Side-chain replacements in a nanobody modelled against an NADP-reducing hydrogenase subunit

Target, NADP-reducing hydrogenase subunit B from Bacillota (possibly a single domain of it): MRTLEDLNKLRDKLQAEISIRERKQEITVNVSMGTCGIAAGARETMKTLIEEISSKNIKDIALTQTGCLGACQQEPLVQIQKGGEKVTYINVDQEKARQIVNRHLLEGKVIEQWTKPEE

Starting binder, a 125-residue nanobody numbered sequentially along its chain: EVQLQASGGGFVQPGGSLRLSCAASGYSISVFSTGWFRQAPGKEREFVSAINVRDPSETYYADSVKGRFTISRDNSKNTVYLQMNSLRAEDTATYYCAPAAPLGDGEPDFFEEYWGQGTQVTVSS

The two are predicted to dock like this:
């Protein structure tokens, strides 16, 4: 019976495929940095994100920025996207940015009370 | 400590070439976009070039350097490069690199808190 050797080969192949898929999982963190966002402190928010992500050695995260997202009262907005999922946080000051890094990015826990209200 | 240190400057004749290097420490260049800017004594800081955090083909240039300068990056060396060709006297400046947030075409927001001492480029015959 050659099933043991066949099972070992299948296991090795599956482990390699899982490993490849896990390495390709990327997170994008976007900050609204149009005129409204900057007036509300988005530059300071972005600076805090750069420093927290760097100090925690978080890998596979890309910080980006956009212009105004049309929600000036809710700025700075911070959007976190992983795969097909997107979470938008509102009024993100420096302390919220630290908590988003520590809880959402490191622990995987969405901070629901800071998310953008549904349409 | 996050710091982006520029190097590779020097003296060169008009029409010459230099390649600058931006070495990041305490920070991965795959985390945020990186840009170059320059400042000559008594002049305002001027944007030179920036490169996208993930797509190395998405590059930005000031009009004054388009066609002469090329930005690139090597994530494995945690380094961004600026190849400067056809240098002119007006390119004389101290060159710095920093995390940069380009806002469409034009003038990115620079995070100069993280730059080092920069590197001097002098173009003179």
């Amino acid at each position: 019976m050659r099933t043991l050797e066949d099972l070992n080969k299948l296991r090795d192949k599956l482990q390699a495929e899982i490993s490849i898929r896990e390495r390709k999982q990327e997170i994008t963190v976007n900050v609204s940095m149009g005129t409204c966002g900057i007036a509300a402190g988005a530059r300071e928010t972005m600076k805090t994100l750069i420093e927290e992500i760097s100090s925690k050695n978080i890998k596979d995260i890309a910080l980006t920025q956009t212009g105004c997202l049309g929600a000036c009262q809710q700025e700075p907005l911070v959007q976190i996207q992983k795969g097909g999922e997107k979470v938008t946080y509102i009024n993100v000051d420096q302390e919220k940015a630290r908590q988003i890094v520590n809880r959402h990015l490191l622990e995987g826990k969405v901070i629901e009370q800071w998310t953008k209200p549904e349409e | 400590e996050v710091q982006l240190q520029a190097s590779g400057g020097g003296f060169v004749q008009p029409g010459g070439s230099l390649r600058l290097s931006c070495a990041a420490s305490g920070y991965s260049i795959s985390v945020f976009s990186t840009g170059w800017f320059r400042q000559a004594p008594g002049k305002e800081r001027e944007f030179v070039s920036a490169i996208n955090v993930r797509d190395p083909s998405e590059t930005y240039y000031a009009d004054s350097v388009k066609g002469r300068f090329t930005i690139s990056r090597d994530n494995s060396k945690n380094t961004v490069y600026l190849q400067m060709n056809s240098l002119r006297a007006e390119d004389t400046a101290t060159y710095y690199c920093a995390p940069a947030a380009p806002l469409g075409d034009g003038e990115p927001d620079f995070f100069e808190e993280y730059w080092g001492q920069g590197t001097q480029v002098t173009v003179s015959s």

The target site comprised a helix bearing Arg43, Met46, Lys47, Ile50, Glu51, Ile53 and Ser54, a strand from Ile61 to Thr66, and the loop residue Met33. The binder's CDR1 loop bridged helix and strand, CDR2 met the strand, and CDR3 reached both. All structures and outcomes were computed, and none was confirmed by experiment. Each design was made from, and compared with, the best design so far.

The first design, Gly26Arg with Val31Trp in CDR1, was computed to be strongly unfavorable. Gly26 had grazed target Ser54, while Val31 had packed against target Ile53 and Leu63 and shared a backbone hydrogen bond with Leu63. No reliable pose emerged, possibly because the larger side chains crowded the loop.

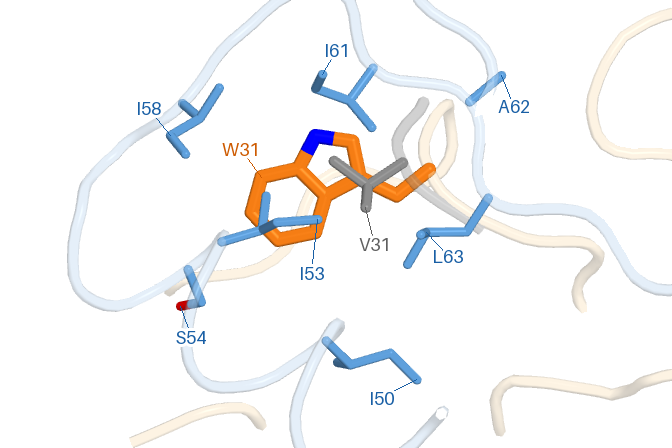
Val31Trp near target Ile53 and Leu63, with the old side chain gray, the new one orange and target residues blue. Throughout, dashed lines are the polar contacts of just the one model drawn; the discussion ignores those that don't recur across predictions.

With Asp109Phe, Glu113Ile and Tyr114Met in CDR3, predicted affinity decreased. Salt bridges from Asp109 to target Arg43, and from Glu113 to target Arg43 and Lys47, were lost, as was the Tyr114 hydrogen bond to target Glu51. Ile113 packed against the helix in an altered pose, but this apparently could not replace charge pairing.

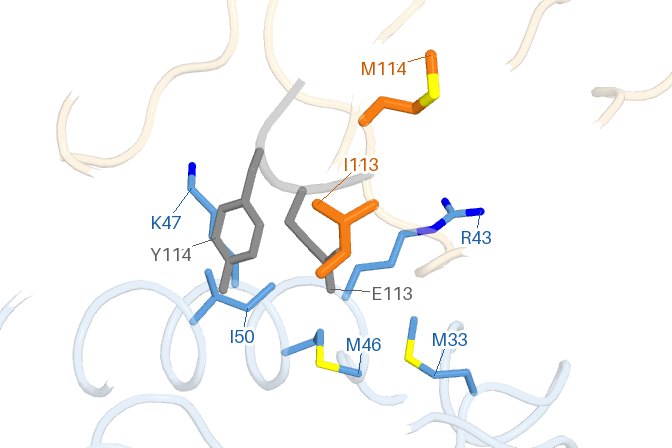
Glu113Ile and Tyr114Met near target Arg43, Met46 and Lys47, with the old binder laid onto the new pose.

Phe32Met, Ser33Asn and Pro102Tyr were together predicted to stabilize the complex and were carried forward. Met32 covered the same hydrophobic target patch as phenylalanine: Met46, Ile50 and Leu63. Asn33 came just within reach of target Gln65, Tyr102 kept the backbone hydrogen bond to that residue, and Glu113 gained packing against target Lys47. These small shifts did not clearly explain the gain.

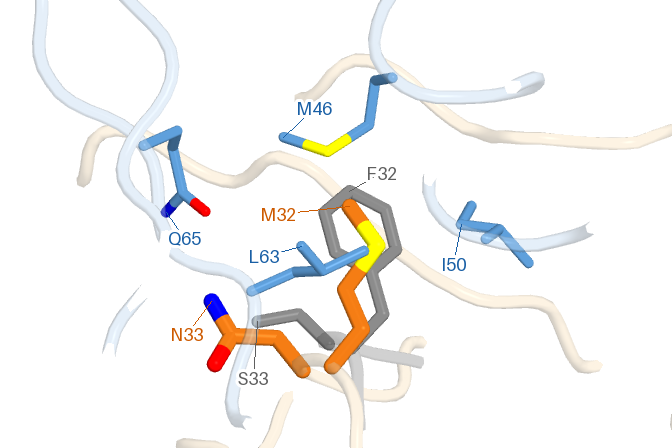
Phe32Met and Ser33Asn near target Met46, Ile50, Leu63 and Gln65.

Gly26Phe with Tyr114Phe was far inferior by the score. Phe114 still packed against target Ile50 and Glu51 but lacked the hydroxyl that had bonded to Glu51. Phe26 only brushed the helix, and neighboring Tyr27 lost its packing on target Ile50, suggesting that bulk at position 26 disturbed CDR1.

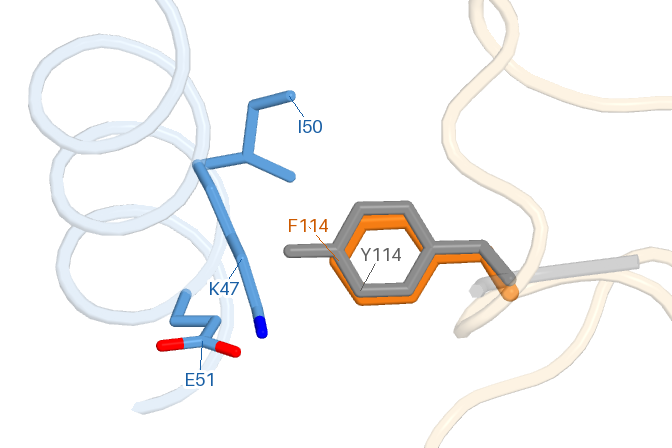
Tyr114Phe beside target Lys47, Ile50 and Glu51.

Val31Leu with Phe111Tyr increased predicted affinity, and both replacements were kept. The longer leucine retained valine's contacts and also reached target Ile61, probably filling the hydrophobic space between helix and strand more fully. Tyr111 lay against target Arg43, Met46, Lys47 and Ile50, as phenylalanine had, while adding a hydroxyl capable of hydrogen bonding.

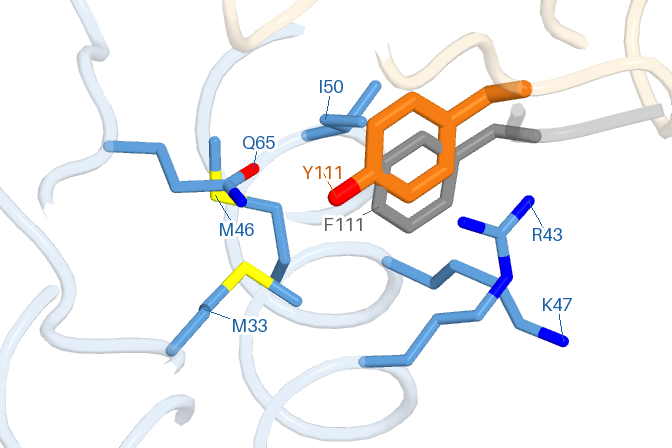
Phe111Tyr against target Arg43, Met46, Lys47 and Ile50.

Tyr102Ile with Phe110Tyr was computed to be favorable and became the best design so far. Tyr102 had by then only grazed target Gln65, and Ile102 made no persistent contact. Position 110 kept its backbone hydrogen bond to target Arg43. Leu103 gained packing on target Gln65, so the benefit may have been indirect, through loop shape.

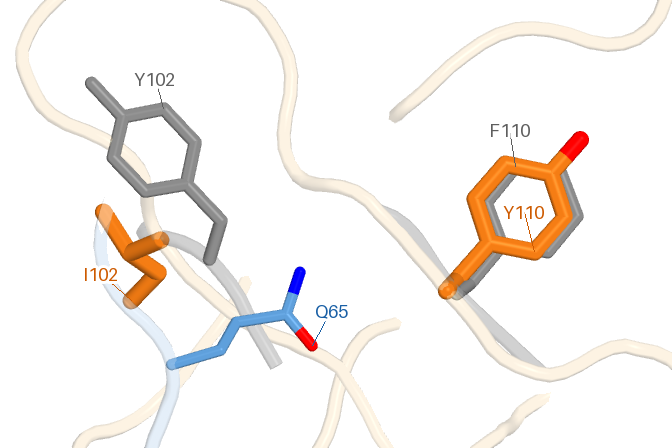
Phe110Tyr and Tyr102Ile, shown with target Gln65.

The design combining Met32Tyr, Arg54Leu and Pro56Ala was superior by the score and was carried forward. Tyr32 retained the hydrophobic patch, extended to target Thr64 and Gln65, and hydrogen-bonded to Gln65. Asn33 and the Ile102 backbone also bonded to Gln65, while Asp109 and Tyr111 ceased to, and Ala101 gained packing on target Met33. In CDR2, Leu54 still packed on target Ala62 but gave up arginine's salt bridge to target Glu26 and hydrogen bonds to target Ile27 and Thr28. Position 56 stayed out of contact. The fuller engagement of the strand plausibly outweighed the losses.

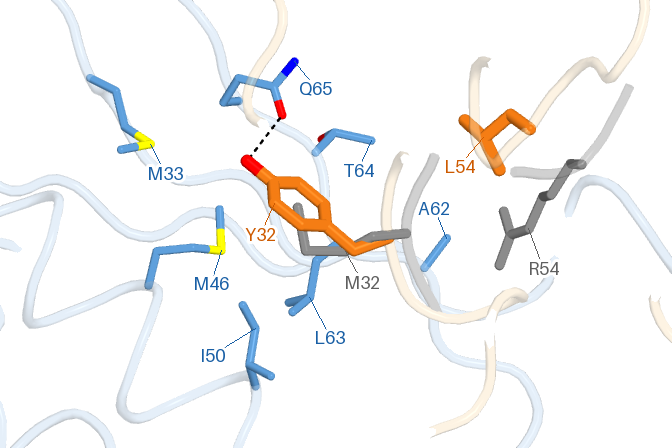
Met32Tyr and Arg54Leu near target Met46, Ile50 and Ala62 through Gln65.

Predicted affinity fell sharply with Leu31Val, Tyr110Arg and Tyr111Ile. Val31 no longer reached target Ile61. Ile111 merely skimmed the helix that tyrosine had covered, and the hydrogen bond from Tyr111 to the target Arg43 backbone disappeared. Arg43 also lost its bonds to the position 110 backbone and to Glu113, perhaps partly because Arg110 brought a like charge nearby.

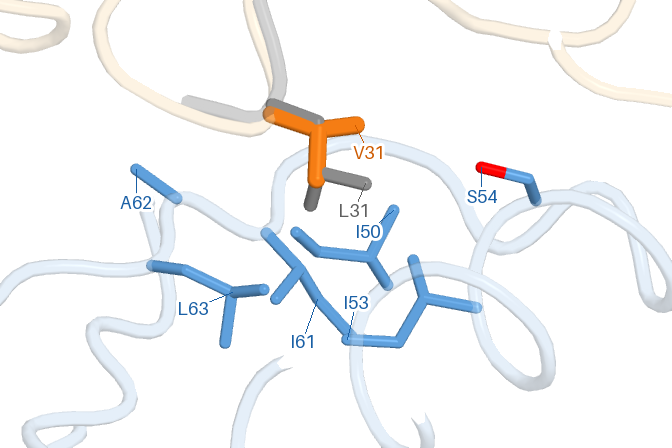
Leu31Val near target Ile53, Ile61 and Leu63.

Asp109Thr, Tyr111Ser and Tyr114Pro were predicted to destabilize the complex severely, and the model could not place the binder with confidence. The replacements removed an acidic partner of target Arg43 and two aromatic rings that had lain along the helix, probably leaving CDR3 little to hold on with.

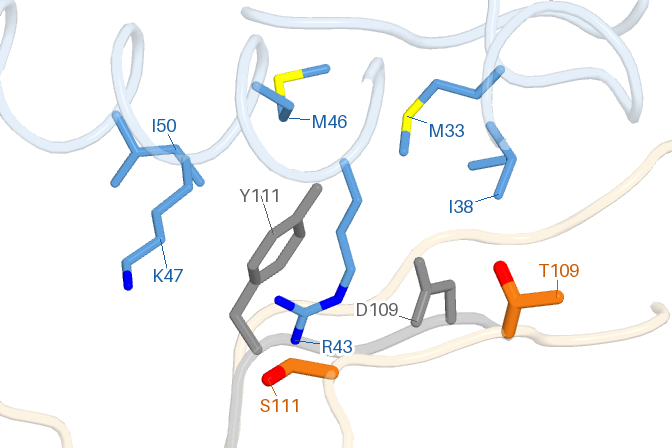
Tyr111Ser and Asp109Thr near target Arg43, Met46 and Lys47, with the variant laid onto the earlier pose.

Leu31Val, Tyr32Phe and Tyr111Phe gave a design that was inferior by the score. Both phenylalanines preserved the ring packing, but the hydrogen bonds to target Gln65 and the target Arg43 backbone went with the hydroxyls. Val31 again fell short of target Ile61. Any of these losses could have contributed.

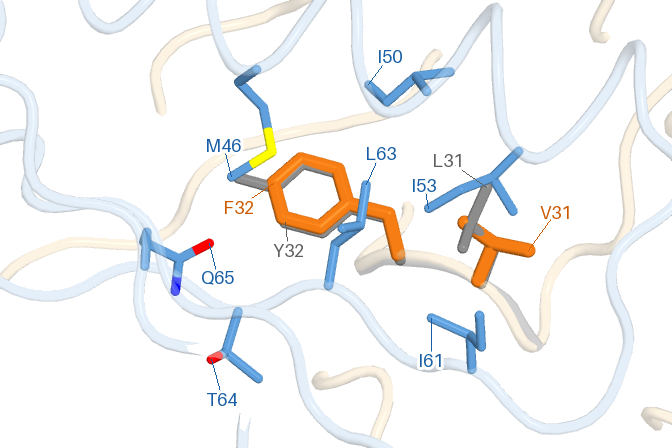
Tyr32Phe and Leu31Val near target Ile53, Ile61, Leu63 and Gln65.

Leu31Thr with Tyr111Phe was computed to be unfavorable. Thr31 kept its backbone bond and packing with target Leu63 but lost target Ile53 and Ile61, consistent with a short, polar side chain suiting this hydrophobic spot poorly. Phe111 again packed without bonding to the target Arg43 backbone.

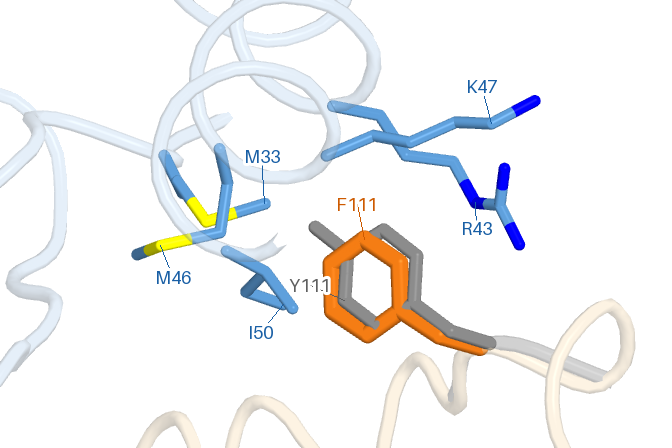
Tyr111Phe against target Arg43, Met46, Lys47 and Ile50.

Tyr110Phe with Glu113Gln lowered predicted affinity. The backbone bond from position 110 to target Arg43 survived. Gln113, similar to glutamate in shape but neutral, still packed on target Lys47 yet lost the salt bridges to both Arg43 and Lys47, making charge the likelier cause.

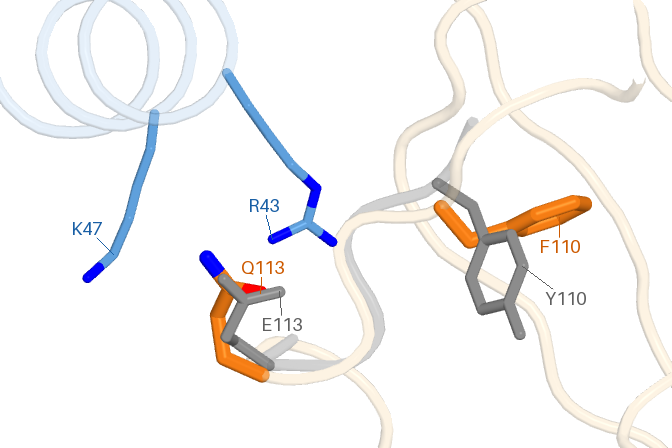
Glu113Gln and Tyr110Phe beside target Arg43 and Lys47.

Leu31Trp with Ala101His was predicted to destabilize the complex greatly. His101 contacted target Met33 and Gln65, as alanine had. Trp31 kept the backbone bond to target Leu63 but packed on target Ile53 and Ser54, losing its packing on Ile61 and Leu63. Although the Gly26 backbone gained a bond to target Ser54, Tyr32 and Tyr114 lost target Ile50 and Leu54 lost target Ala62. An oversized ring at position 31 may have pushed the surfaces apart.

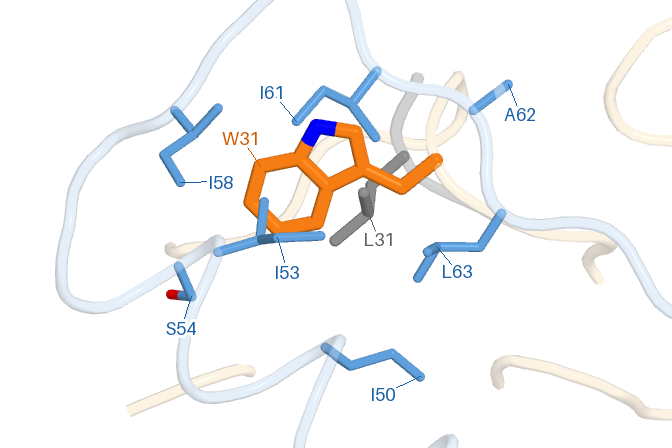
Leu31Trp near target Ile53, Ser54, Ile61 and Leu63.

The design with Leu54Trp, Ile102Arg and Glu112Trp was far inferior by the score and yielded no dependable pose. Leu54 had packed on target Ala62, the Ile102 backbone had bonded to target Gln65, and Glu112 had lightly touched target Arg43. Added bulk or a more positive CDR3 could have been responsible.

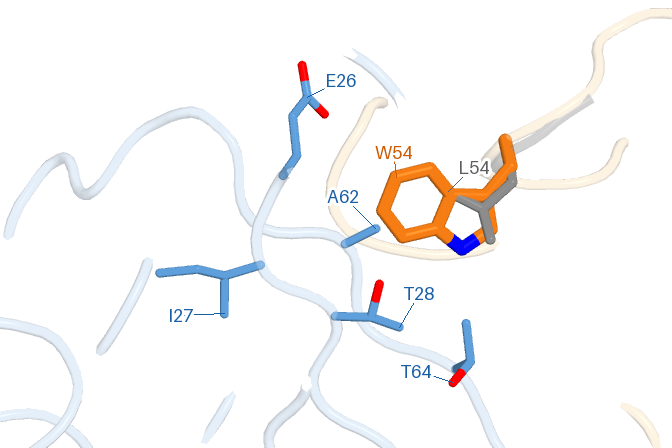
Leu54Trp near target Glu26, Thr28 and Ala62, with the variant laid onto the earlier pose.

Tyr32Phe, Tyr110Trp and Tyr114Ala were computed to be highly unfavorable, leaving the binder's placement uncertain. The replacements removed the hydroxyls that had bonded to target Gln65 and Glu51, along with the position 114 ring on target Ile50. An earlier design had retained a pose with Phe32, so suspicion fell more on the CDR3 replacements.

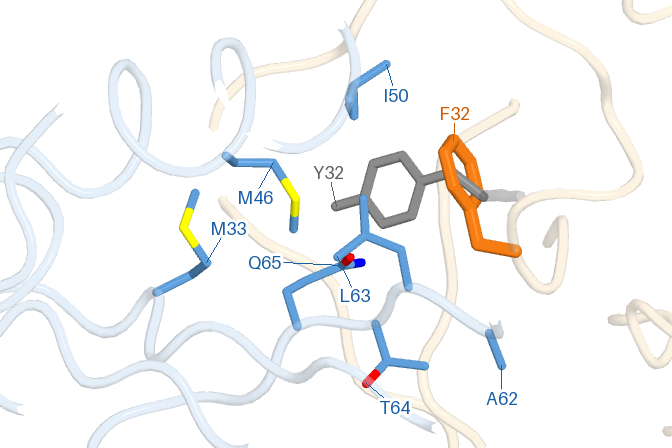
Tyr32Phe near target Met46, Ile50, Leu63 and Gln65.

With Asn33His, Leu103Asp and Tyr111His, predicted affinity decreased steeply. His33 lost asparagine's bond to target Gln65, and charged Asp103 abandoned leucine's packing on target Met33, Gln65 and Thr66. The smaller, more polar His111 ring retained only target Ile50. Contacts from Ala101 to target Met33, Ile102 to target Gln65 and Glu113 to target Arg43 also lapsed, suggesting that CDR3 had loosened broadly.

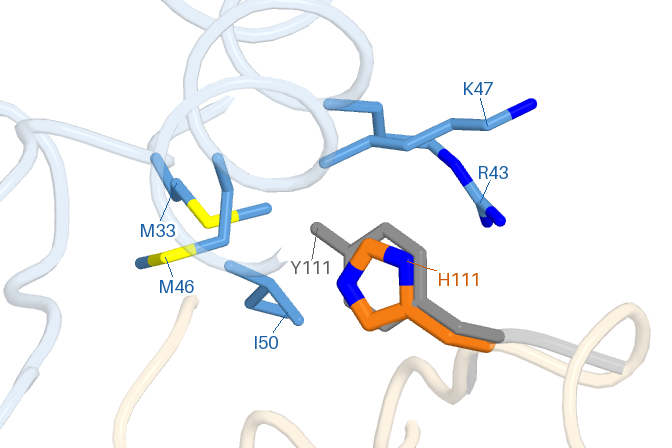
Tyr111His near target Arg43, Met46, Lys47 and Ile50.

The best design overall was the one produced by Met32Tyr, Arg54Leu and Pro56Ala. It was far superior to the start by the score and had a confidently predicted interface. Its net replacements were Val31Leu, Phe32Tyr, Ser33Asn, Arg54Leu, Pro56Ala, Pro102Ile, Phe110Tyr and Phe111Tyr.

Final sequence: EVQLQASGGGFVQPGGSLRLSCAASGYSISLYNTGWFRQAPGKEREFVSAINVLDASETYYADSVKGRFTISRDNSKNTVYLQMNSLRAEDTATYYCAPAAILGDGEPDYYEEYWGQGTQVTVSS

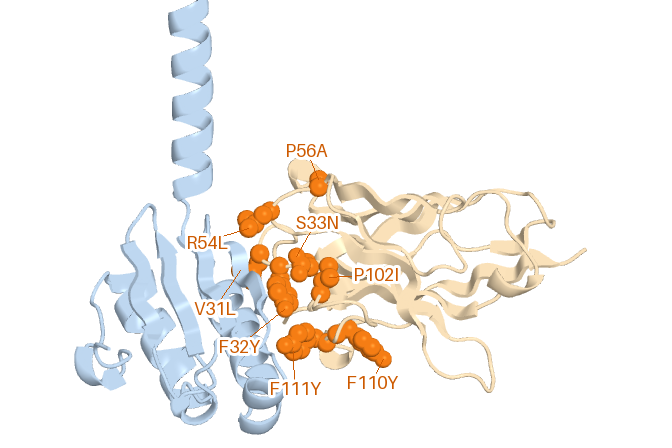
The final complex, with the target pale blue, the binder pale orange and side chains differing from the start as orange spheres.

Because replacements were always made in groups, individual preferences remained inferences. The predictions favored leucine at binder position 31, against target Ile53, Ile61 and Leu63, and tyrosines at 32, 111 and 114, which combined packing around target Ile50 with hydrogen bonds to target Gln65, the Arg43 backbone and Glu51, respectively. They also favored acidic residues at 109 and 113 opposite the basic target helix, asparagine at 33 for target Gln65, and nonpolar residues at 101 and 103 against target Met33. Positions 102 and 110 bonded through their backbones, and the salt bridge from position 54 appeared dispensable. The predictions argued against bulk at 26, tryptophan or threonine at 31, removal of the tyrosine rings at 111 or 114, and loss of negative or gain of positive charge near target Arg43 and Lys47.